The target is a YCII-related domain-containing protein from Pseudomonadota: MLYAVLFTDNLQSASARGRLMPEHLAFLHAHREHIQAAGPLLETSNEQSAGGLWLVEADSADRVLQLVHDDPFWPSGLRESFRILQWRQVFVRDSNGSIA

The starting design is a 78-residue minibinder: SEEEEMIKIYVAAFKYQIEQVLKGEMSLEEFVEVLKKYPKEVAYKQARMIIEELKDEPDYEELAEIAFKAIDKALEEQ

Modelled complex:
């Protein structure tokens, strides 16, 4: 089942994001069979940080919640909050490409 | 290979950190301390791959200068 996770981050944690980025990316890689895509969101007007987004394939929302909690960004306090939403894709463009 | 995958992960993380240093969100000293946690051989491969990843960035010269300065400083302090 496909989920979207929308993160809101604490703005005062910008330095922590950088310090933890290697551990964070290693975590994402270790769980790449579930976490299909992940990245920061930016405001289009000024490119300021606007949290993050994950695309997750998992059997349940509880599994997604475990992944959120196991990410080094969570115990560090970088993430202020999150929403786990089921994503029902109505349209996906035909391509040979995978998510890069 | 597993080593190549981990190098790509480190390159992606370092690219992000270089951009943070440019924006003033991370200090150069903090970035140097992060780099010092990695083996020297990894640092050389990362430098090449970072430059290749940055070549198409509008600010690549500033980003590359930050990257080389930090990598040189981290290697010198080890």

The site is a helical stretch of the target, with Ala14, Ser15, Gly18 and Arg19 toward one end, Met21 and Pro22 in the middle, and Leu25 and His29 toward the other. The binder lays its first helix along it, with help from the next loop and the second helix. All structures and binding outcomes here are predictions from modeled complexes, not measurements. Each variant is compared with its parent, the best design so far.

Should p.Gln17Tyr with p.Glu25Leu be carried forward? No; predicted binding is far worse. In the parent, Gln17 on the first helix rests on the target's Gly18 and hydrogen-bonds to its backbone, while the binder's loop residue Glu25 only grazes the target. Glycine leaves its backbone accessible to a slender amide, and a tyrosine ring may fit there poorly. The variant has no reliable placement on the target, so its new contacts are unknown.

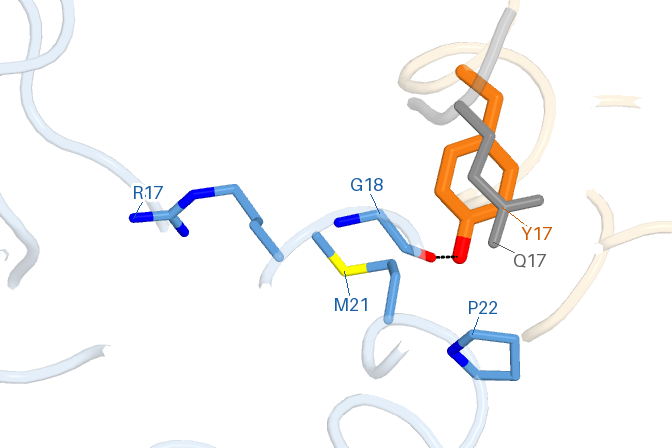
The binder's p.Gln17Tyr is shown near target Arg17, Gly18, Met21 and Pro22, with the old side chain gray, the new one orange and the target's residues blue. Each close-up shows one of several predicted models, with close polar atoms joined by dashes; the discussion ignores those that don't recur across predictions.

Is the effect of p.Ile9Met with p.Tyr16Pro positive, negative or null? It is predicted to be strongly negative. On the first helix, the parent's Ile9 lies against target Leu25 and His29, and its Tyr16 covers target Arg17, Gly18 and Met21. Proline removes that broad ring and tends to break helices, which could explain why no dependable complex emerges, though the methionine may contribute.

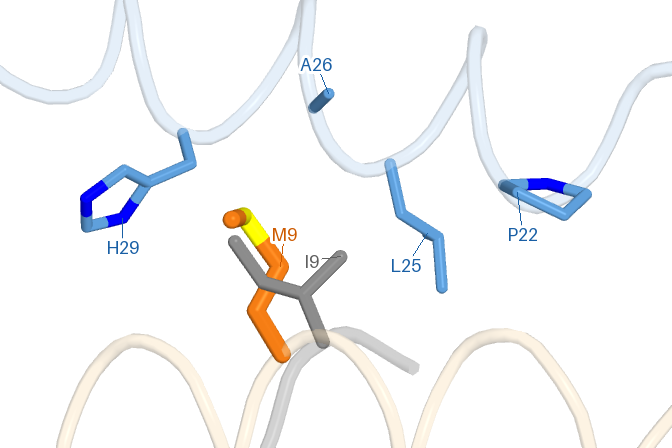
Here p.Ile9Met is laid onto the parent's pose near target Leu25 and His29.

Would p.Gln20Leu with p.Glu30Arg bind better or worse than the parent? Much worse, by prediction, with no settled pose. The binder's Gln20 hydrogen-bonds to the backbone of target Ala14 and Gly18, which a leucine side chain cannot do. Glu30, on the second helix, hydrogen-bonds to target Ser15, and an arginine there would bring positive charge near target Arg19. Either change could be costly.

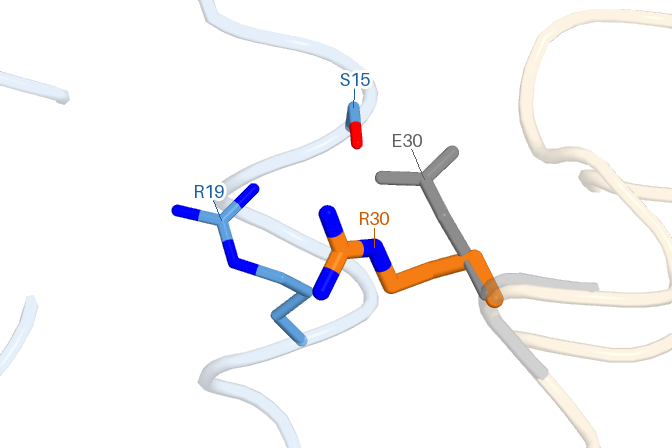
The substitution p.Glu30Arg is overlaid on the parent's pose beside target Ser15 and Arg19.

Would p.Ile9Gly with p.Tyr16Ile be preferred over the parent? No, the parent is expected to bind far better. Glycine strips away the side chain that meets target Leu25 and His29, and isoleucine lacks the flat face that tyrosine offers target Met21. Thinning two contacts on the same helix plausibly accounts for the variant's uncertain placement.

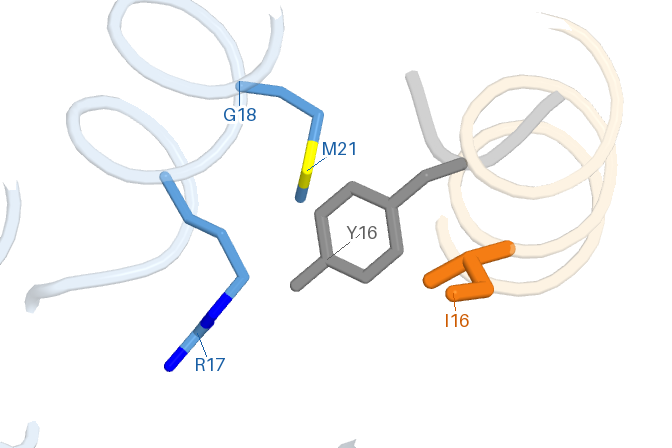
This view shows p.Tyr16Ile with target Arg17, Gly18 and Met21.

Should p.Gln17Arg with p.Glu25Ser go into the next round? No; the model suggests that it badly undermines binding and offers no trustworthy pose. Arginine can donate hydrogen bonds, but it is longer than the binder's Gln17 and adds positive charge near target Arg17 and Arg19. The loop loses a negative charge too, so a poorer electrostatic match is one possible cause.

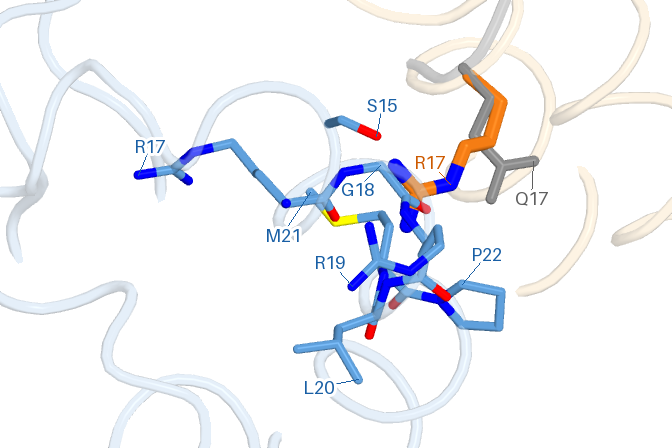
Here p.Gln17Arg is superimposed on the parent's pose among target Arg17, Gly18, Arg19 and Pro22.

What effect does p.Ala13Val with p.Glu25Leu have on affinity? A large negative one is predicted, and the binder's position becomes unclear. The parent's Ala13 sits midway along the first helix against target Met21 and Pro22, where a branched valine may hold the helices apart. Yet every variant so far that replaces the binder's Glu25 has fared badly, so the loop change cannot be cleared.

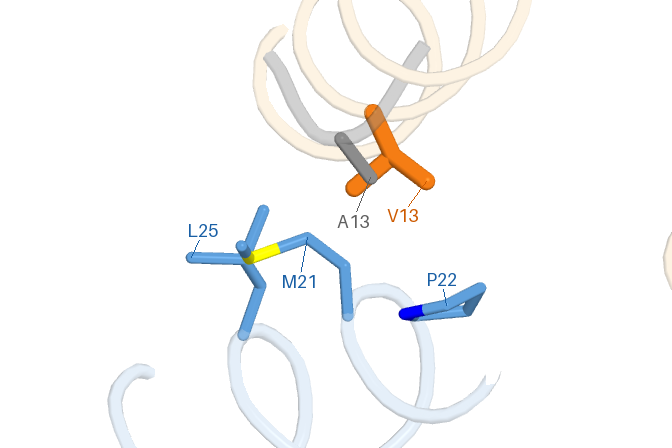
The substitution p.Ala13Val appears beside target Met21, Pro22 and Leu25.

Would p.Ile9Val with p.Asp72Glu bind better or worse than the parent? Better, the model predicts, and it becomes the new parent. The binder's Val9 meets target Leu25 and His29 just as isoleucine did, with one carbon fewer. Position 72, on the fourth helix, has no lasting contact with the target before or after. Valine may fit more comfortably, but the contacts do not show which substitution brings the gain.

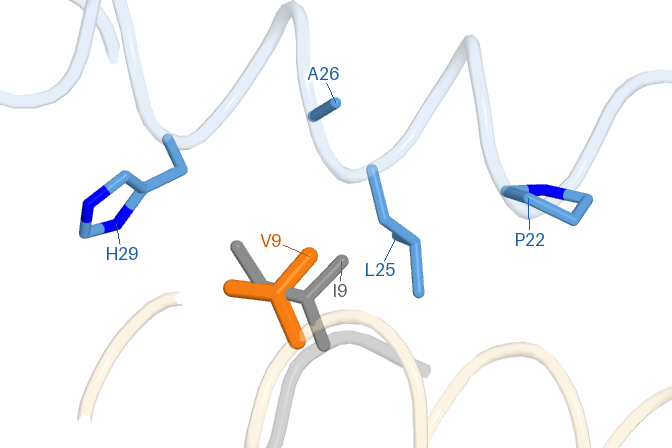
This close-up shows p.Ile9Val near target Leu25 and His29.

Would p.Met6Ser, p.Tyr10Trp and p.Gln17Lys together be preferred over the parent? No, predicted binding falls steeply, and no reliable complex forms in the model. In the parent's first helix, Met6 rests on target Ala26 and His29, Tyr10 on target Pro22, and Gln17 on target Gly18 and Pro22. Serine offers less nonpolar surface, tryptophan needs more room, and lysine trades the backbone-bonding amide for a charge. Their costs cannot be separated.

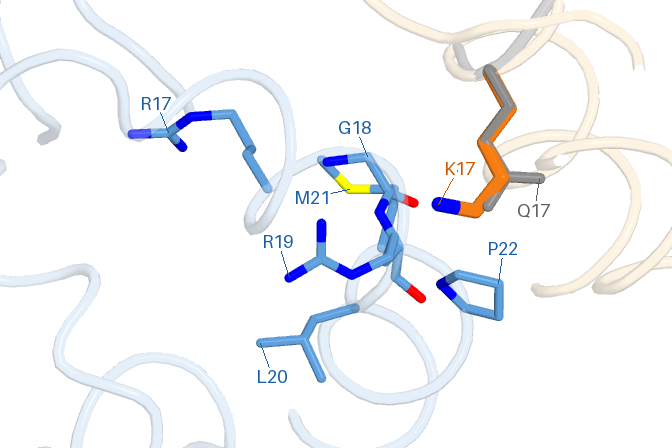
Here p.Gln17Lys is placed on the parent's pose near target Gly18 and Pro22.

Should p.Phe14Leu with p.Met26Phe be carried forward? Yes; it is predicted to boost binding greatly, and this variant becomes the parent. In the binder's loop, Phe26 takes over methionine's contacts with target Gly18 and Arg19, and a flat ring may suit a bare glycine and the long stem of an arginine. On the first helix, Leu14 gives up a marginal touch on target Pro22. The binder also loses Gln17's packing on target Gly18 and Gln20's hydrogen bond to target Ala14, so the contacts alone do not explain the gain.

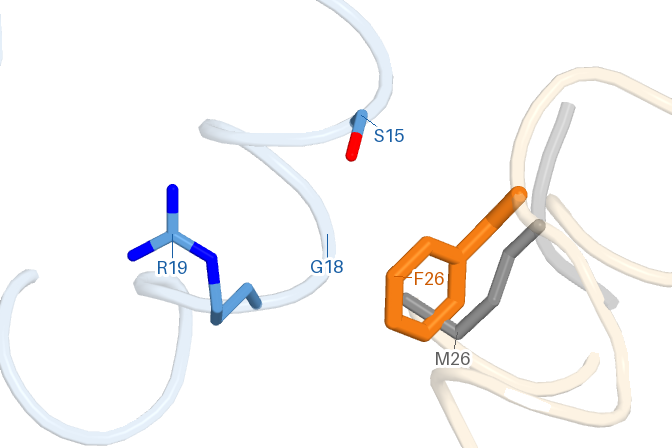
The substitution p.Met26Phe is drawn with target Ser15, Gly18 and Arg19.

Is the effect of p.Tyr16Trp with p.Phe26Thr positive, negative or null? Sharply negative in the prediction, which leaves the pose unresolved. The parent's Tyr16 lies on target Arg17 and Met21, and tryptophan, although aromatic, may be too bulky there. Threonine is short and polar, and probably cannot cover target Gly18 and Arg19 as the binder's Phe26 does.

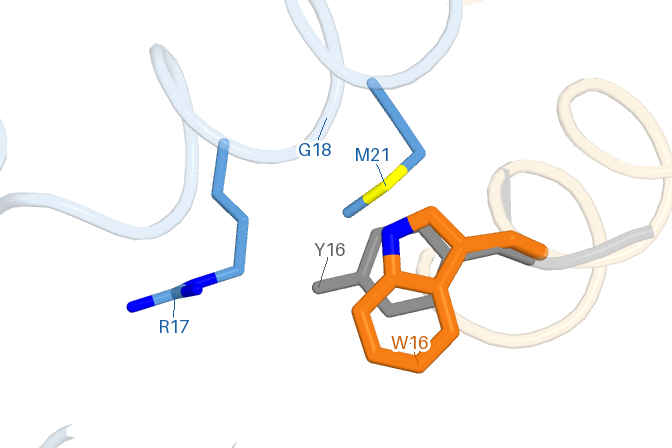
Here p.Tyr16Trp is laid onto the parent's pose beside target Arg17, Gly18 and Met21.

Would p.Glu5Arg with p.Tyr16Arg bind better or worse than the parent? It is expected to bind far worse, with no convincing placement. The binder's Glu5, early in the first helix, leans on target His29, while its Tyr16 faces target Arg17. Two new arginines on a helix that meets an arginine-bearing surface may be repelled, and the ring against target Met21 is lost too.

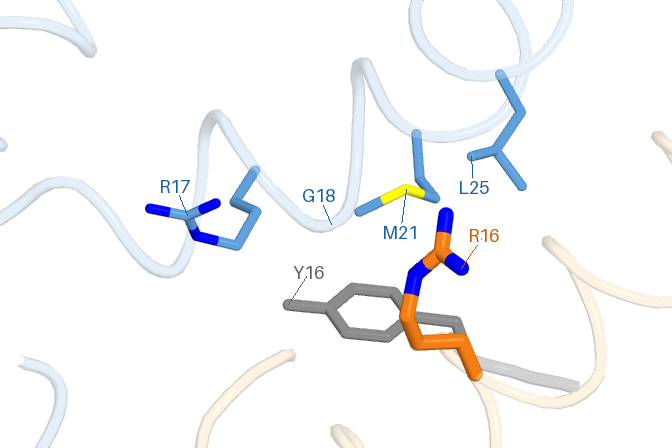
The substitution p.Tyr16Arg is overlaid on the parent's pose near target Arg17 and Met21.

Would p.Glu2Asp, p.Met6Glu and p.Glu30Gln together be preferred over the parent? No, the parent has much better predicted binding. Its Glu2, at the start of the first helix, hydrogen-bonds to target His29 and forms a salt bridge with target Arg32. Aspartate keeps the charge but loses both links, presumably for lack of reach. The binder's Glu6 only brushes target His29 and leaves target Ala26, while Gln30 retains the bond to target Ser15. Elsewhere, binder Ala13 gains target Leu25, but binder Glu5 and Val34 lose target His29 and Arg19, respectively. The grip seems to loosen mainly at the His29 end of the site.

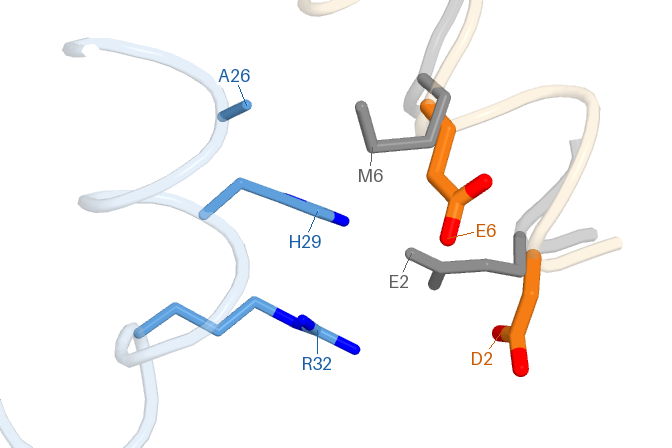
This view shows p.Glu2Asp and p.Met6Glu with target Ala26, His29 and Arg32.

Should p.Glu2Asp, p.Tyr16Ala and p.Glu30Lys go into the next round? No; together they are predicted to weaken binding severely, leaving no credible pose. They shorten the binder's acid that reaches target Arg32, remove its ring from target Arg17 and Met21, and reverse its charge beside target Ser15. Several parts of the interface are probably disturbed at once.

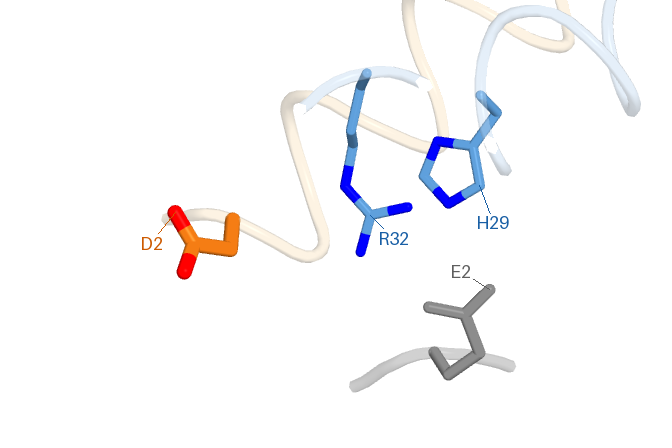
Here p.Glu2Asp is superimposed on the parent's pose near target His29 and Arg32.

What effect do p.Glu2Asp and p.Glu30Lys have by themselves? The predicted effect is again strongly negative, with the placement in doubt. The binder keeps Tyr16, so its removal is not needed for such a loss. This pair threatens the polar links at both ends of the site, to target Arg32 and Ser15, and the lysine may also be repelled by target Arg19.

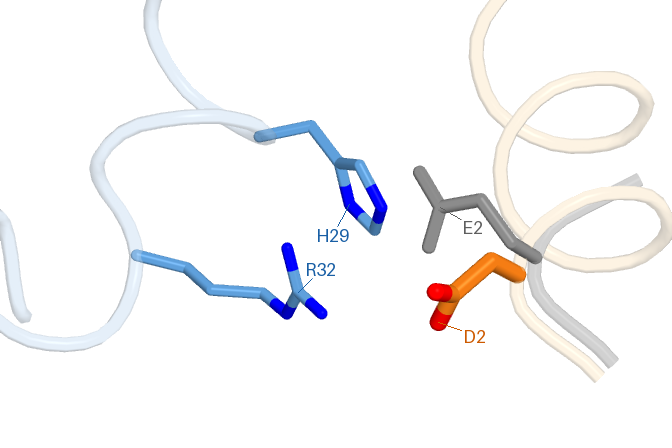
The substitution p.Glu2Asp is shown with target His29 and Arg32.

Would p.Tyr16Ile, p.Gln17Tyr and p.Glu30Asn together bind better or worse than the parent? Far worse, according to the model, which finds no dependable arrangement. Moving the binder's tyrosine one position along turns it about 100 degrees around the helix, so it is unlikely to replace the contact with target Met21. It also displaces the amide bonded to target Gly18, and the shorter Asn30 may fall short of target Ser15.

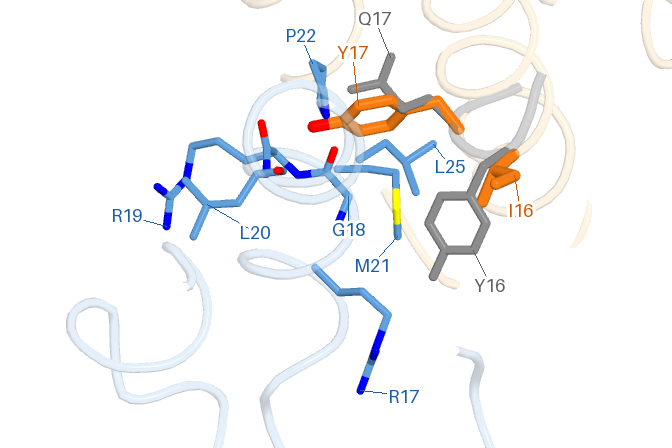
Here p.Gln17Tyr and p.Tyr16Ile are placed on the parent's pose near target Arg17, Gly18, Met21 and Pro22.

Would p.Ala12Phe, p.Ala13Tyr and p.Val34Asp together be preferred over the parent? No, binding is predicted to be much poorer and the pose is uncertain. The parent's Ala12 skims target Leu25, and its Ala13 nestles against target Met21 and Pro22, so two rings probably crowd the interface. On the second helix, aspartate could in principle pair with target Arg19, but it removes Val34's nonpolar contact with that residue.

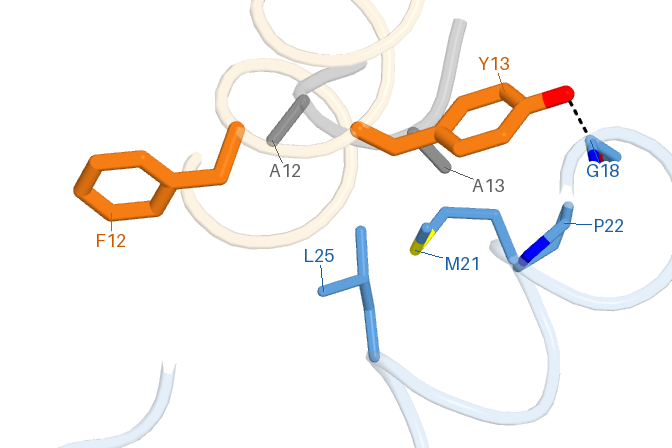
The substitutions p.Ala13Tyr and p.Ala12Phe appear with target Met21, Pro22 and Leu25.

Should p.Met6Leu, p.Glu25Gly and p.Phe26Leu be carried forward? No; they are predicted to weaken binding. The binder's Leu6 loses target Ala26 and only grazes His29, although binder Tyr10 picks up that alanine. In the loop, Leu26 keeps target Gly18 but loses Arg19, and Gly25 stays as marginal to the interface as glutamate was. Reduced packing or a floppier loop could be responsible.

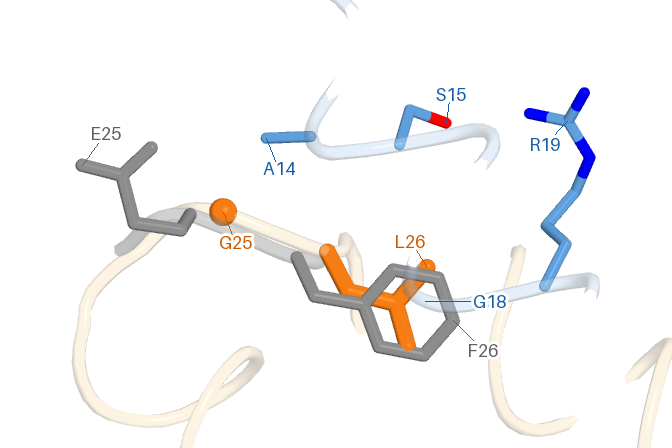
This close-up shows p.Phe26Leu and p.Glu25Gly near target Ala14, Ser15, Gly18 and Arg19.

Is the combined effect of p.Leu14Phe, p.Phe26Leu and p.Leu28Glu positive, negative or null? Positive, by prediction, and all three are kept. The binder's Leu26 now only brushes target Ser15, Gly18 and Arg19, and neither the restored Phe14 nor Glu28 on the second helix holds a steady target contact. However, binder Gln17 regains its packing on target Gly18, and binder Gln20 gains hydrogen bonds to the backbone of target Ala14 and Gly18. The benefit may come indirectly from how the helices settle. Since p.Phe26Leu appears in both a worse variant and a better one, its own effect remains unclear.

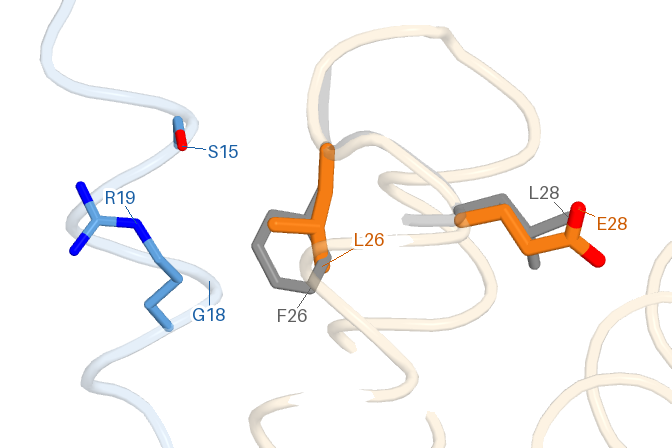
The substitutions p.Phe26Leu and p.Leu28Glu are drawn with target Ser15, Gly18 and Arg19.

This last variant is the best design overall, with a confidently modeled interface and far better predicted binding than the start. It differs from the start by p.Ile9Val, p.Met26Leu, p.Leu28Glu and p.Asp72Glu: SEEEEMIKVYVAAFKYQIEQVLKGELSEEEFVEVLKKYPKEVAYKQARMIIEELKDEPDYEELAEIAFKAIEKALEEQ

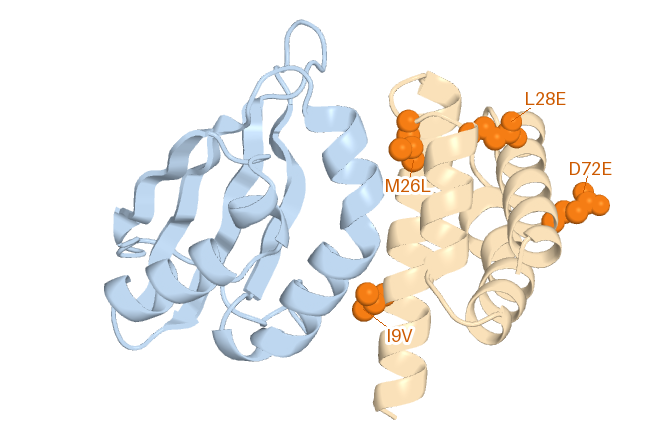
The whole final complex is shown with the target pale blue, the binder pale orange and the side chains that differ from the start as orange spheres.

What does this target want from a binder? No substitution is tested alone, so the answer is an inference. The predictions favor a closely fitting first helix with a nonpolar middle: Met6 against target Ala26 and His29, a compact Val9 against target Leu25 and His29, Tyr10 and a small Ala13 around target Pro22, and Tyr16 over target Arg17 and Met21.

They also favor polar anchors at both ends. At one, the binder's long, acidic Glu2 reaches target His29 and Arg32, with binder Glu5 beside that histidine. At the other, the binder's Gln17 and Gln20 amides bond to the target backbone at Gly18 and, for Gln20, Ala14. In the final model, binder Glu30 bonds to target Ser15 and forms a salt bridge with target Arg19. Binder Glu25 rests on target Ala14, Val34 on target Arg19 and Pro22, and Tyr38 on target Pro22, while binder position 26 accommodates a sizable nonpolar side chain.

The predictions argue against adding positive charge to the binding face, enlarging the binder's Ala13, shortening its Glu2, or replacing its Tyr16, Gln17 or Glu30. They favor keeping those anchors and making modest changes around them.